# Nanobody Recognition of a Nucleotidyltransferase Domain

A protein surface that mixes hydrocarbon with charged groups poses a chemical dilemma. Covering the hydrocarbon is favorable, but a partner that does so may also strip water from neighboring charges and must repay that cost with well-placed polar groups. Here a nanobody (VHH) faced such a surface on a polymerase beta nucleotidyltransferase domain-containing protein from unclassified Elusimicrobiota.

Target sequence: MTNKEAEKWAIEEARRITRSILKGRDVRTWLFGSRAAGNARSFSDIDIALDAGAKPVTRELLVRLSCALEESNIPFRVDIVDIHNVSPAVRENIEKDGQLWTD

Starting nanobody: QVQLQESGGGLVQAGGSLRLSCAKSGRTVTIRAMGWFRQAPGKEREFVAAISLSFGSTNYADSVKGRFTILRDKGMNTAYLQMNSLEPEDTAVYYCAADPIHTVNGDEFAFWGQGTQVTVSS

Predicted complex (target, then binder):
């Protein structure tokens, strides 16, 4: 498996796990950071943002998502964050340059 | 167990400045947020500031906005609290806190330091 194939698999696996847990919830999900921008190094983190609208998702949901991603076979560090827990500038960059994940 | 050690506390005149440091050590667990709380004599512990280590997002209590700045180092092992324009009501024991979830809200931090005394004289 090439480095590019491993990266593609890891991003798709992160998407699958995240969307599976969020199924039936009105939560938008974004890939952001260097992997969304196309300038990731081979060991770069996978950065995921959640947007449930006016209020952040519960801590319980964030813990559940973080645990599932850490228990997976994804070979990269995965960071998951609610969009309300980032600066307005980072939030704007997610909305402008982030890759929205759909089911 | 994650261990947190505060330093930089002490006695300072009103209007003065202090910088608190909090260093993480112990087990290699991924910490995603750090924060500062304080407790004055006879009062409940209160939130002061928090920072998301990966993203740099911050939150401050209204009473310290504009005077205090929370910072992180690049290694994500140390957080700082720069305290400027100190007032006697800032006198308290300051506690460092850390959490494995990216959070800058609330007071649900998993790991806590022992505290460092800050005394602001008039």
């Amino acid at each position: 498996m090439t480095n590019k194939e491993a990266e593609k698999w890891a991003i798709e696996e992160a998407r699958r796990i995240t969307r599976s847990i969020l199924k039936g919830r009105d939560v938008r999900t974004w890939l952001f950071g260097s992997r969304a921008a196309g300038n990731a190094r081979s060991f770069s983190d996978i950065d995921i943002a959640l947007d449930a609208g006016a209020k952040p998702v519960t801590r319980e949901l964030l813990v559940r998502l973080s645990c599932a991603l850490e228990e997976s076979n994804i070979p990269f560090r995965v960071d998951i964050v609610d969009i309300h827990n980032v600066s307005p500038a980072v939030r704007e960059n997610i909305e402008k340059d982030g890759q929205l994940w759909t089911d | 167990q994650v261990q947190l050690q505060e330093s930089g506390g002490g006695l300072v005149q009103a209007g003065g400045s202090l910088r608190l440091s909090c260093a993480k050590s112990g087990r290699t667990v991924t910490i995603r947020a750090m924060g500062w709380f304080r407790q004055a004599p006879g009062k409940e512990r209160e939130f002061v500031a928090a920072i998301s280590l990966s993203f740099g997002s911050t939150n401050y209590a209204d009473s310290v906005k504009g005077r205090f700045t929370i910072l992180r180092d690049k290694g994500m092992n140390t957080a700082y609290l720069q305290m400027n324009s100190l007032e006697p009501e800032d006198t308290a024991v300051y506690y460092c806190a850390a959490d494995p979830i990216h959070t800058v809200n609330g007071d649900e931090f998993a790991f806590w330091g022992q505290g460092t005394q800050v005394t602001v004289s008039s």

All structures and binding effects described here were computed, and none was measured at the bench. Residues are numbered sequentially along each chain, not by an antibody scheme. Each mutant was made from, and compared with, the best design so far, called the parent.

## p.Arg32Tyr

Replacing Arg32 with tyrosine in the nanobody's first binding loop, CDR1, decreased predicted affinity. The substitution traded a flexible cation for a neutral aromatic ring. Neither design could be placed reliably on the target, so no contact explained the loss, and arginine stayed.

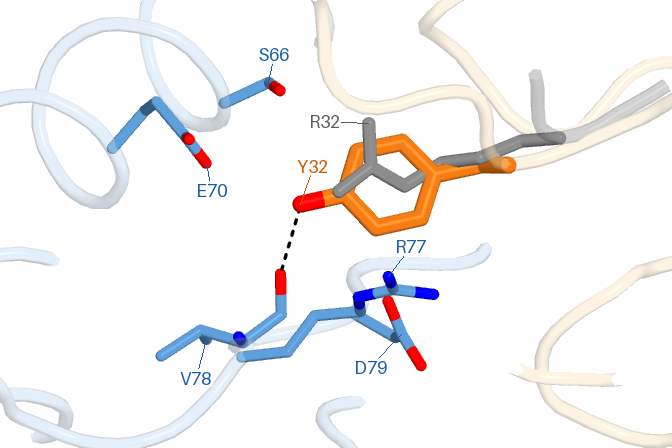
The p.Arg32Tyr substitution, with the old side chain in gray, the new one in orange, and target Ser66, Glu70, Arg77, Val78 and Asp79 in blue. Throughout, dashed lines are the polar contacts of just the one model drawn; the description keeps to bonds found in a majority of the models.

## p.Phe55Val

In CDR2, p.Phe55Val was predicted to impair binding. Valine preserved hydrophobic character but offered less surface than the ring. That may have mattered, although both binding modes were uncertain. The parent kept Phe55.

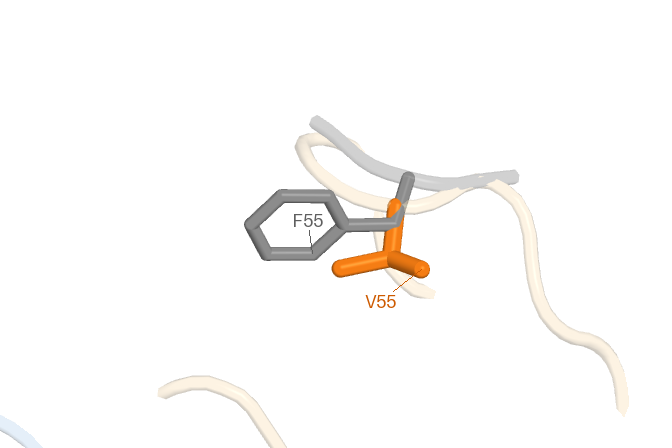
The p.Phe55Val substitution, with the parent superimposed on the mutant's pose and no target residue near enough to draw.

## p.Phe55Leu, p.Ser57Gln and p.Ile101Trp

Computed binding went down when p.Phe55Leu and p.Ser57Gln in CDR2 were combined with p.Ile101Trp in CDR3. One loop lost a ring and gained an amide, while the other acquired a bulky indole. The effects could not be separated, no dependable geometry emerged, and the mutant was dropped.

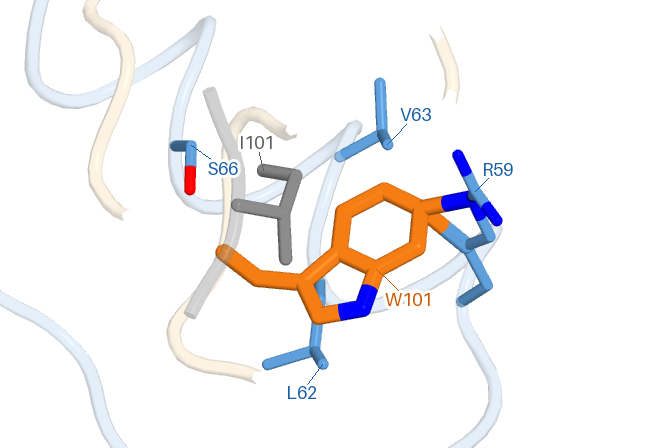
The p.Ile101Trp substitution beside target Arg59, Leu62, Val63 and Ser66.

## p.Ser54Glu and p.Phe55Asn

Together, p.Ser54Glu and p.Phe55Asn were expected to hurt binding. They made CDR2 more polar, introducing a carboxylate and an amide that would be costly to bury without partners. The models were too uncertain to confirm that explanation, and neither substitution was kept.

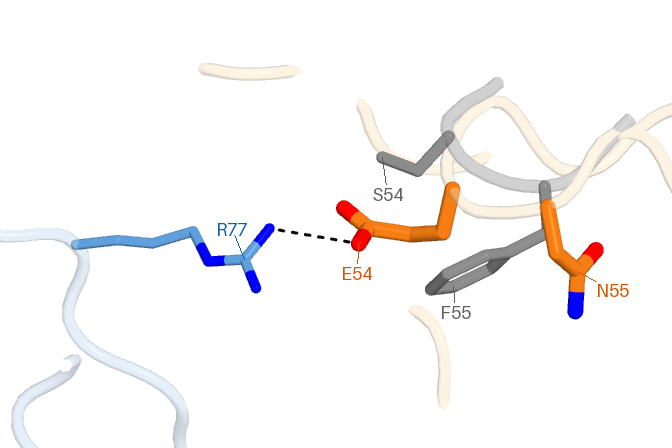
The p.Ser54Glu and p.Phe55Asn substitutions near target Arg77, with the parent superimposed on the mutant's pose.

## p.His102Lys

Predicted affinity decreased with p.His102Lys in CDR3. A compact, mostly neutral ring gave way to a long, positively charged chain, but the nanobody's position remained unresolved, as did the reason for the loss. The starting design continued as parent.

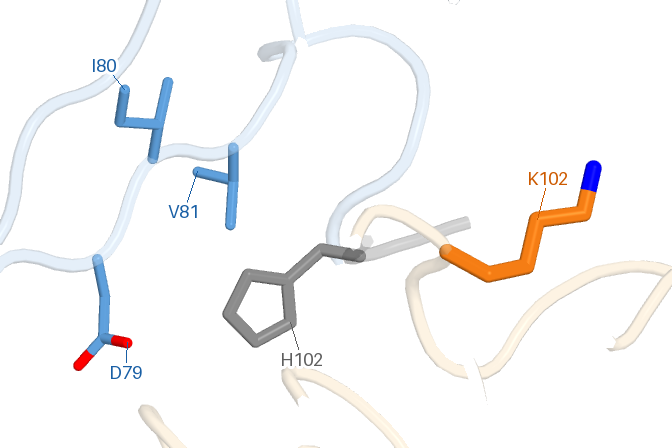
The p.His102Lys substitution beside target Asp79, Ile80 and Val81.

## p.Thr103Asp

The CDR3 substitution p.Thr103Asp was predicted to improve binding, and this mutant became the parent. Unlike its predecessor, it adopted a well-defined position on the target. Yet the new Asp103 only grazed target Asn85, too little contact to explain the gain. An indirect effect on loop shape or overall charge was possible.

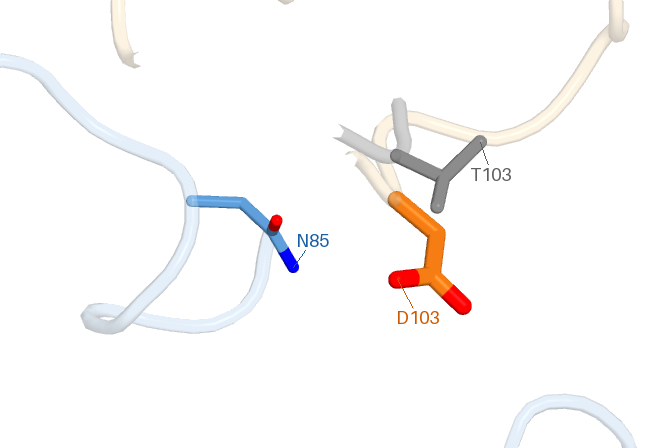
The p.Thr103Asp substitution beside target Asn85.

## p.Pro100Arg, p.Ile101Val and p.Ala110Gln

Computed binding went up with p.Pro100Arg, p.Ile101Val and p.Ala110Gln in CDR3, and all three were carried forward. Pro100 had made no persistent contact, whereas Arg100 formed a salt bridge with Glu70 on a target helix. Val101 lay against target Leu62 and Val63, as isoleucine had. Gln110 brushed target Arg59, where alanine had lacked a steady partner.

Elsewhere, binder Glu108 lost its salt bridge to target Arg59. The new ion pair was a plausible source of the net gain, but no mutant isolated it.

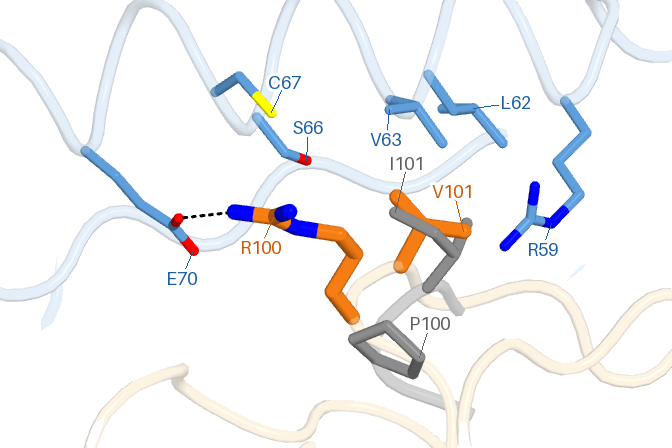
The p.Pro100Arg and p.Ile101Val substitutions with target Arg59, Leu62, Val63, Ser66, Cys67 and Glu70.

## p.Phe55Asn and p.Ser57Asn

Introducing p.Phe55Asn and p.Ser57Asn sharply decreased predicted affinity. In the parent, Phe55 rested against target Phe32, Asp47, Asp79 and Val81. Binder Ser57 hydrogen-bonded to the backbone of target Asn85 and touched Val86. The mutant had no reliable binding mode and was discarded. A small amide probably could not replace the ring's broad nonpolar face, though the change at position 57 may have contributed.

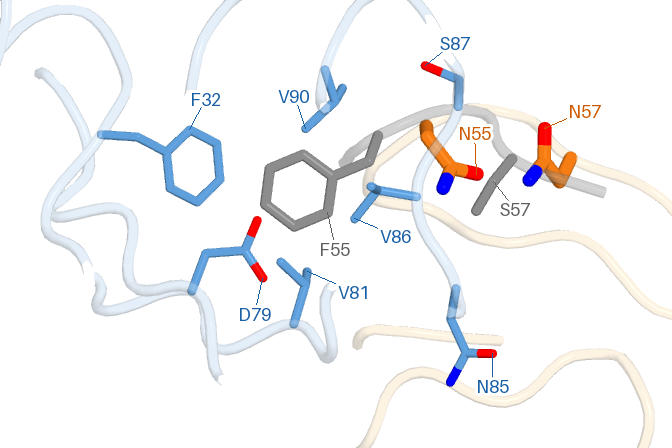
The p.Phe55Asn and p.Ser57Asn substitutions among target residues including Phe32, Asp79, Val81, Asn85 and Val86.

## p.Val101Thr

On its own, p.Val101Thr was predicted to impair binding severely. Valine had contacted target Leu62 and Val63, but with threonine the complex was no longer well defined. The two side chains have nearly the same shape, with a hydroxyl in place of a methyl group. The likely penalty was therefore the removal of water from that hydroxyl against a hydrocarbon patch offering no hydrogen bond in return. Val101 was retained.

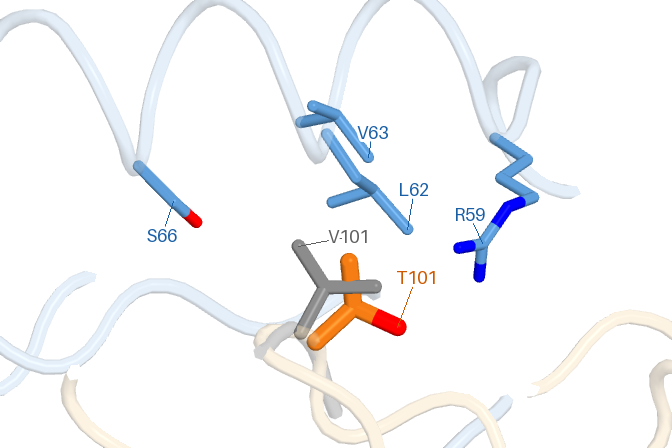
The p.Val101Thr substitution beside target Arg59, Leu62, Val63 and Ser66.

## p.Thr30Arg, p.Asp99Tyr and p.Asn105Ala

The combination of p.Thr30Arg in CDR1 with p.Asp99Tyr and p.Asn105Ala in CDR3 sent computed binding far down. The parent's Thr30 had lain against target Arg77, and its Asp99 had formed a salt bridge with target Arg59. Its Asn105 had hydrogen-bonded to target Asn85 and the backbone of target His84.

The mutant could not be positioned with confidence and was set aside. Bringing two arginines together or removing an ion pair could each have been costly, as could losing the hydrogen bonds.

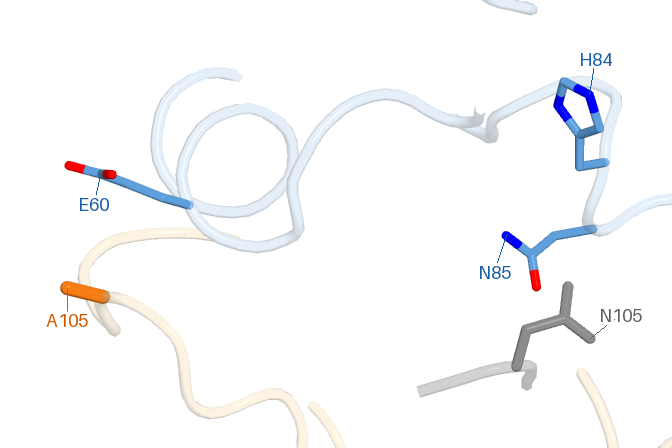
The p.Asn105Ala substitution near target Glu60, His84 and Asn85, with the mutant superimposed on the parent's pose.

## p.His102Asn

With p.His102Asn, predicted affinity was essentially unchanged. Histidine had hydrogen-bonded to target Asp79 and pressed against both Asp79 and Val81. Asparagine kept the Val81 contact and bonded to the backbone of target Ile80, while binder Glu108 regained its salt bridge to target Arg59. The gains and losses apparently balanced, and the parent kept His102.

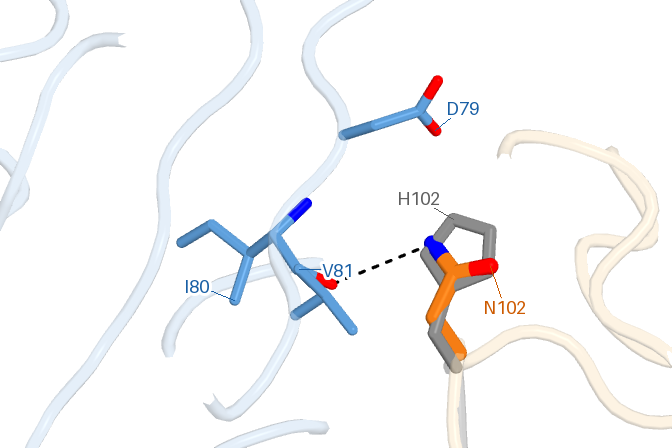
The p.His102Asn substitution beside target Asp79, Ile80 and Val81.

## p.Thr30His, p.Phe55Arg and p.Ser57Phe

The substitutions p.Thr30His, p.Phe55Arg and p.Ser57Phe were expected to hurt binding greatly. They altered the residues that had met target Arg77, the patch around target Phe32, and the target loop at Asn85 and Val86, respectively. No trustworthy arrangement replaced those contacts. A charge at position 55 or bulk at position 57 might have been responsible, but the effects were inseparable, and none of the three was kept.

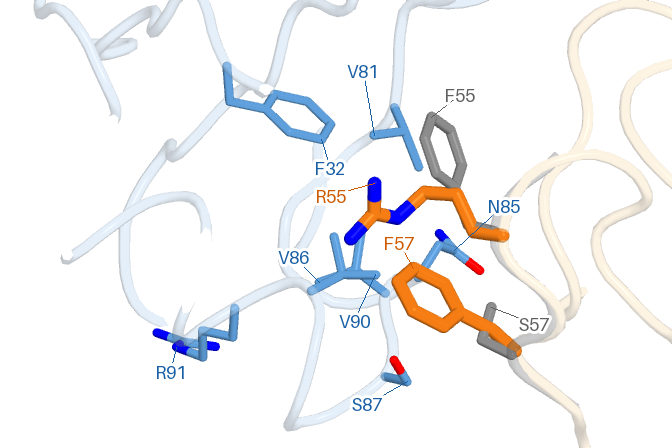
The p.Phe55Arg and p.Ser57Phe substitutions near target residues including Phe32, Val81, Val86 and Val90, with the mutant superimposed on the parent's pose.

## p.Phe55Asn, p.His102Leu and p.Asn105Ser

Predicted affinity decreased steeply with p.Phe55Asn, p.His102Leu and p.Asn105Ser. The ring that had met target Phe32 and Val81 was gone, leucine could not reproduce histidine's hydrogen bond to target Asp79, and serine had less reach toward target His84 and Asn85. The binding mode became uncertain, and the parent stood. The result was consistent with a need for binder Phe55, without isolating it.

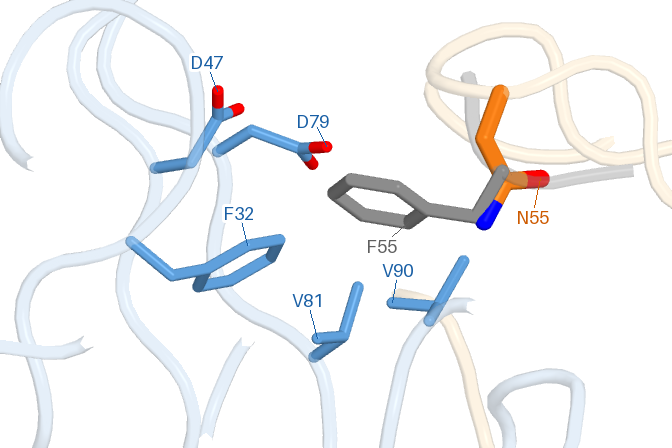
The p.Phe55Asn substitution with target Phe32, Asp47, Asp79, Val81 and Val90.

## p.Ser57Glu and p.Gly106Ser

Pairing p.Ser57Glu in CDR2 with p.Gly106Ser in CDR3 greatly increased predicted affinity, and this mutant became the parent. Ser57 had bonded to the backbone of target Asn85. The longer Glu57 kept the contact with target Val86 and reached Ser87, hydrogen-bonding to both its backbone and its side chain. A carboxylate suits such a site because it can accept bonds from an amide and a hydroxyl at once. Ser106 only skimmed target Arg59, where glycine had made no lasting contact.

The interface also shifted. Binder Thr30 and Ile31 gained hydrogen bonds from their backbones to target Glu70 and Arg77, respectively. Binder Arg32 exchanged salt bridges with target Glu70 and Asp79 for a hydrogen bond to Ser66, and binder Phe55 lost contact with target Asp79. The gain may have reflected this rearrangement as well as the bonds to Ser87, and neither substitution was tested alone.

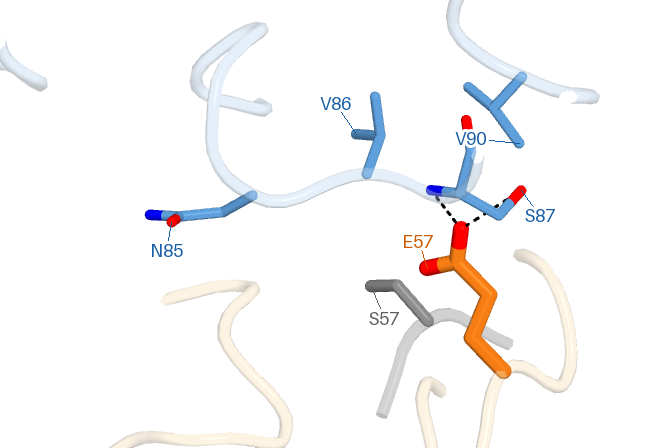
The p.Ser57Glu substitution beside target Asn85, Val86, Ser87 and Val90.

## p.Phe55Tyr, p.Glu57Thr and p.Glu108Asp

Computed binding went down sharply with p.Phe55Tyr, p.Glu57Thr and p.Glu108Asp. Tyr55 hydrogen-bonded to target Asp47 and touched Asp79 and Val81, but left Val90. Thr57 still met target Val86 but lacked the bonds to Ser87, while Asp108 preserved glutamate's interactions with target Arg59.

Binder Arg32 regained its salt bridge to target Asp79 but approached the like charge of Arg77, which lost its bond to binder Ile31. Binder Arg100 also lost packing against target Ser66 and Glu70. These costs presumably outweighed the added contacts, and the mutant was dropped.

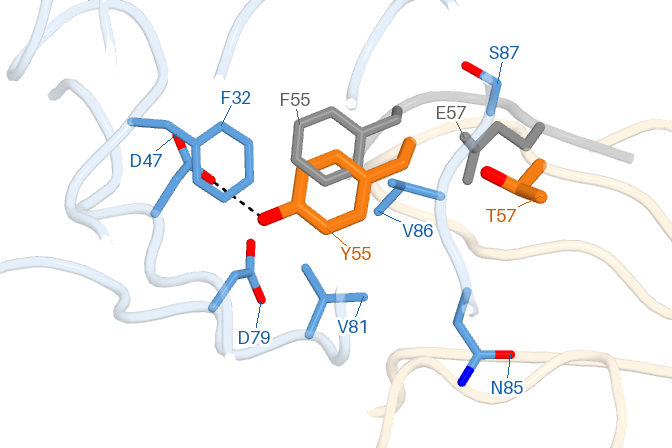
The p.Phe55Tyr and p.Glu57Thr substitutions among target residues including Phe32, Asp47, Val86 and Ser87.

## p.Phe55Tyr, p.Glu57Ser and p.Asn105Leu

Combining p.Phe55Tyr, p.Glu57Ser and p.Asn105Leu was predicted to impair binding severely. Tyr55 again bonded to target Asp47 and spread over more of the surface. Leu105 met target His84 and Asn85, whereas Asn105 had no steady contact in this parent. Ser57 returned to the backbone of target Asn85, giving up Ser87.

The backbone bonds from binder Thr30 and Ile31 disappeared, and binder Arg32 recovered both salt bridges but again neared target Arg77. More contacts thus did not ensure better predicted binding. Because both tyrosine mutants also lacked Glu57, the blame could not be apportioned. The parent was retained.

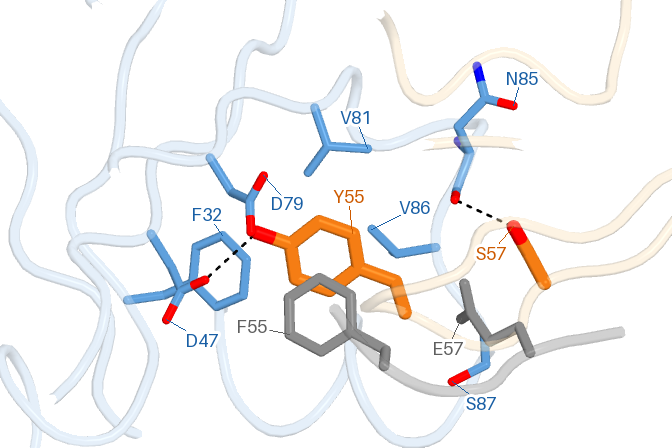
The p.Phe55Tyr and p.Glu57Ser substitutions among target residues including Phe32, Asp47, Asn85 and Ser87.

## p.Asp103Phe

The single substitution p.Asp103Phe caused a large decrease in predicted affinity and was not adopted. In this parent Asp103 sat against target Asn85, whereas phenylalanine made only glancing contact with Asn85 and Arg59. Binder Phe55 gained contact with target Val81, but binder Arg100 lost packing against target Ser66 and Glu70, and binder His102 left target Val86. Aspartate had now outperformed both threonine and phenylalanine, suggesting that a short anion helped to seat CDR3.

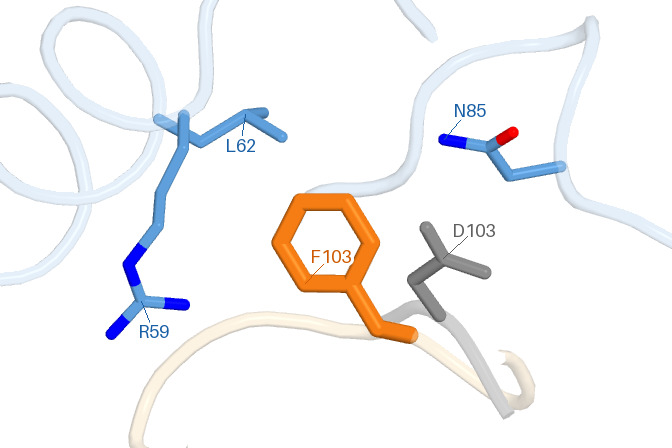
The p.Asp103Phe substitution near target Arg59, Leu62 and Asn85.

## The resulting design and the site's preferences

The best design was the parent established by p.Ser57Glu and p.Gly106Ser, which also carried p.Pro100Arg, p.Ile101Val, p.Thr103Asp and p.Ala110Gln. Its computed binding was far better than that of the starting nanobody, and its interface was modelled with confidence.

Final nanobody: QVQLQESGGGLVQAGGSLRLSCAKSGRTVTIRAMGWFRQAPGKEREFVAAISLSFGETNYADSVKGRFTILRDKGMNTAYLQMNSLEPEDTAVYYCAADRVHDVNSDEFQFWGQGTQVTVSS

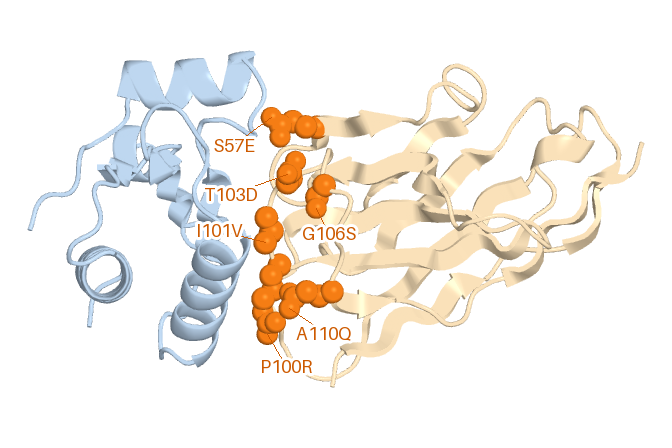
The whole final complex, with the target in pale blue, the nanobody in pale orange, and side chains that differ from the start as orange spheres.

The predictions favored two nonpolar anchors on the binder: phenylalanine at position 55, against target Phe32, Asp47 and Val90, and an aliphatic side chain at 101, against target Arg59 and Leu62. Around them, the favored design matched charges, with Asp99 and Glu108 facing target Arg59 and Arg100 facing target Glu70. It engaged a target loop through a long carboxylate at 57, bonded to Ser87, and a short one at 103, beside Asn85.

Hydrogen bonds from binder Thr30, Ile31, Arg32 and Ser54 completed the polar network. At position 102, histidine and asparagine served about equally, while lysine fared worse in the starting design.

The clearest things to avoid, each isolated by a single substitution, were a hydroxyl at 101 and a large nonpolar ring at 103. Every mutant that replaced binder Phe55 or Glu57 also lost predicted affinity, though nearly all carried other changes. Overall, the predictions favored keeping the anchors nonpolar and surrounding them with polar side chains long enough to reach their partners.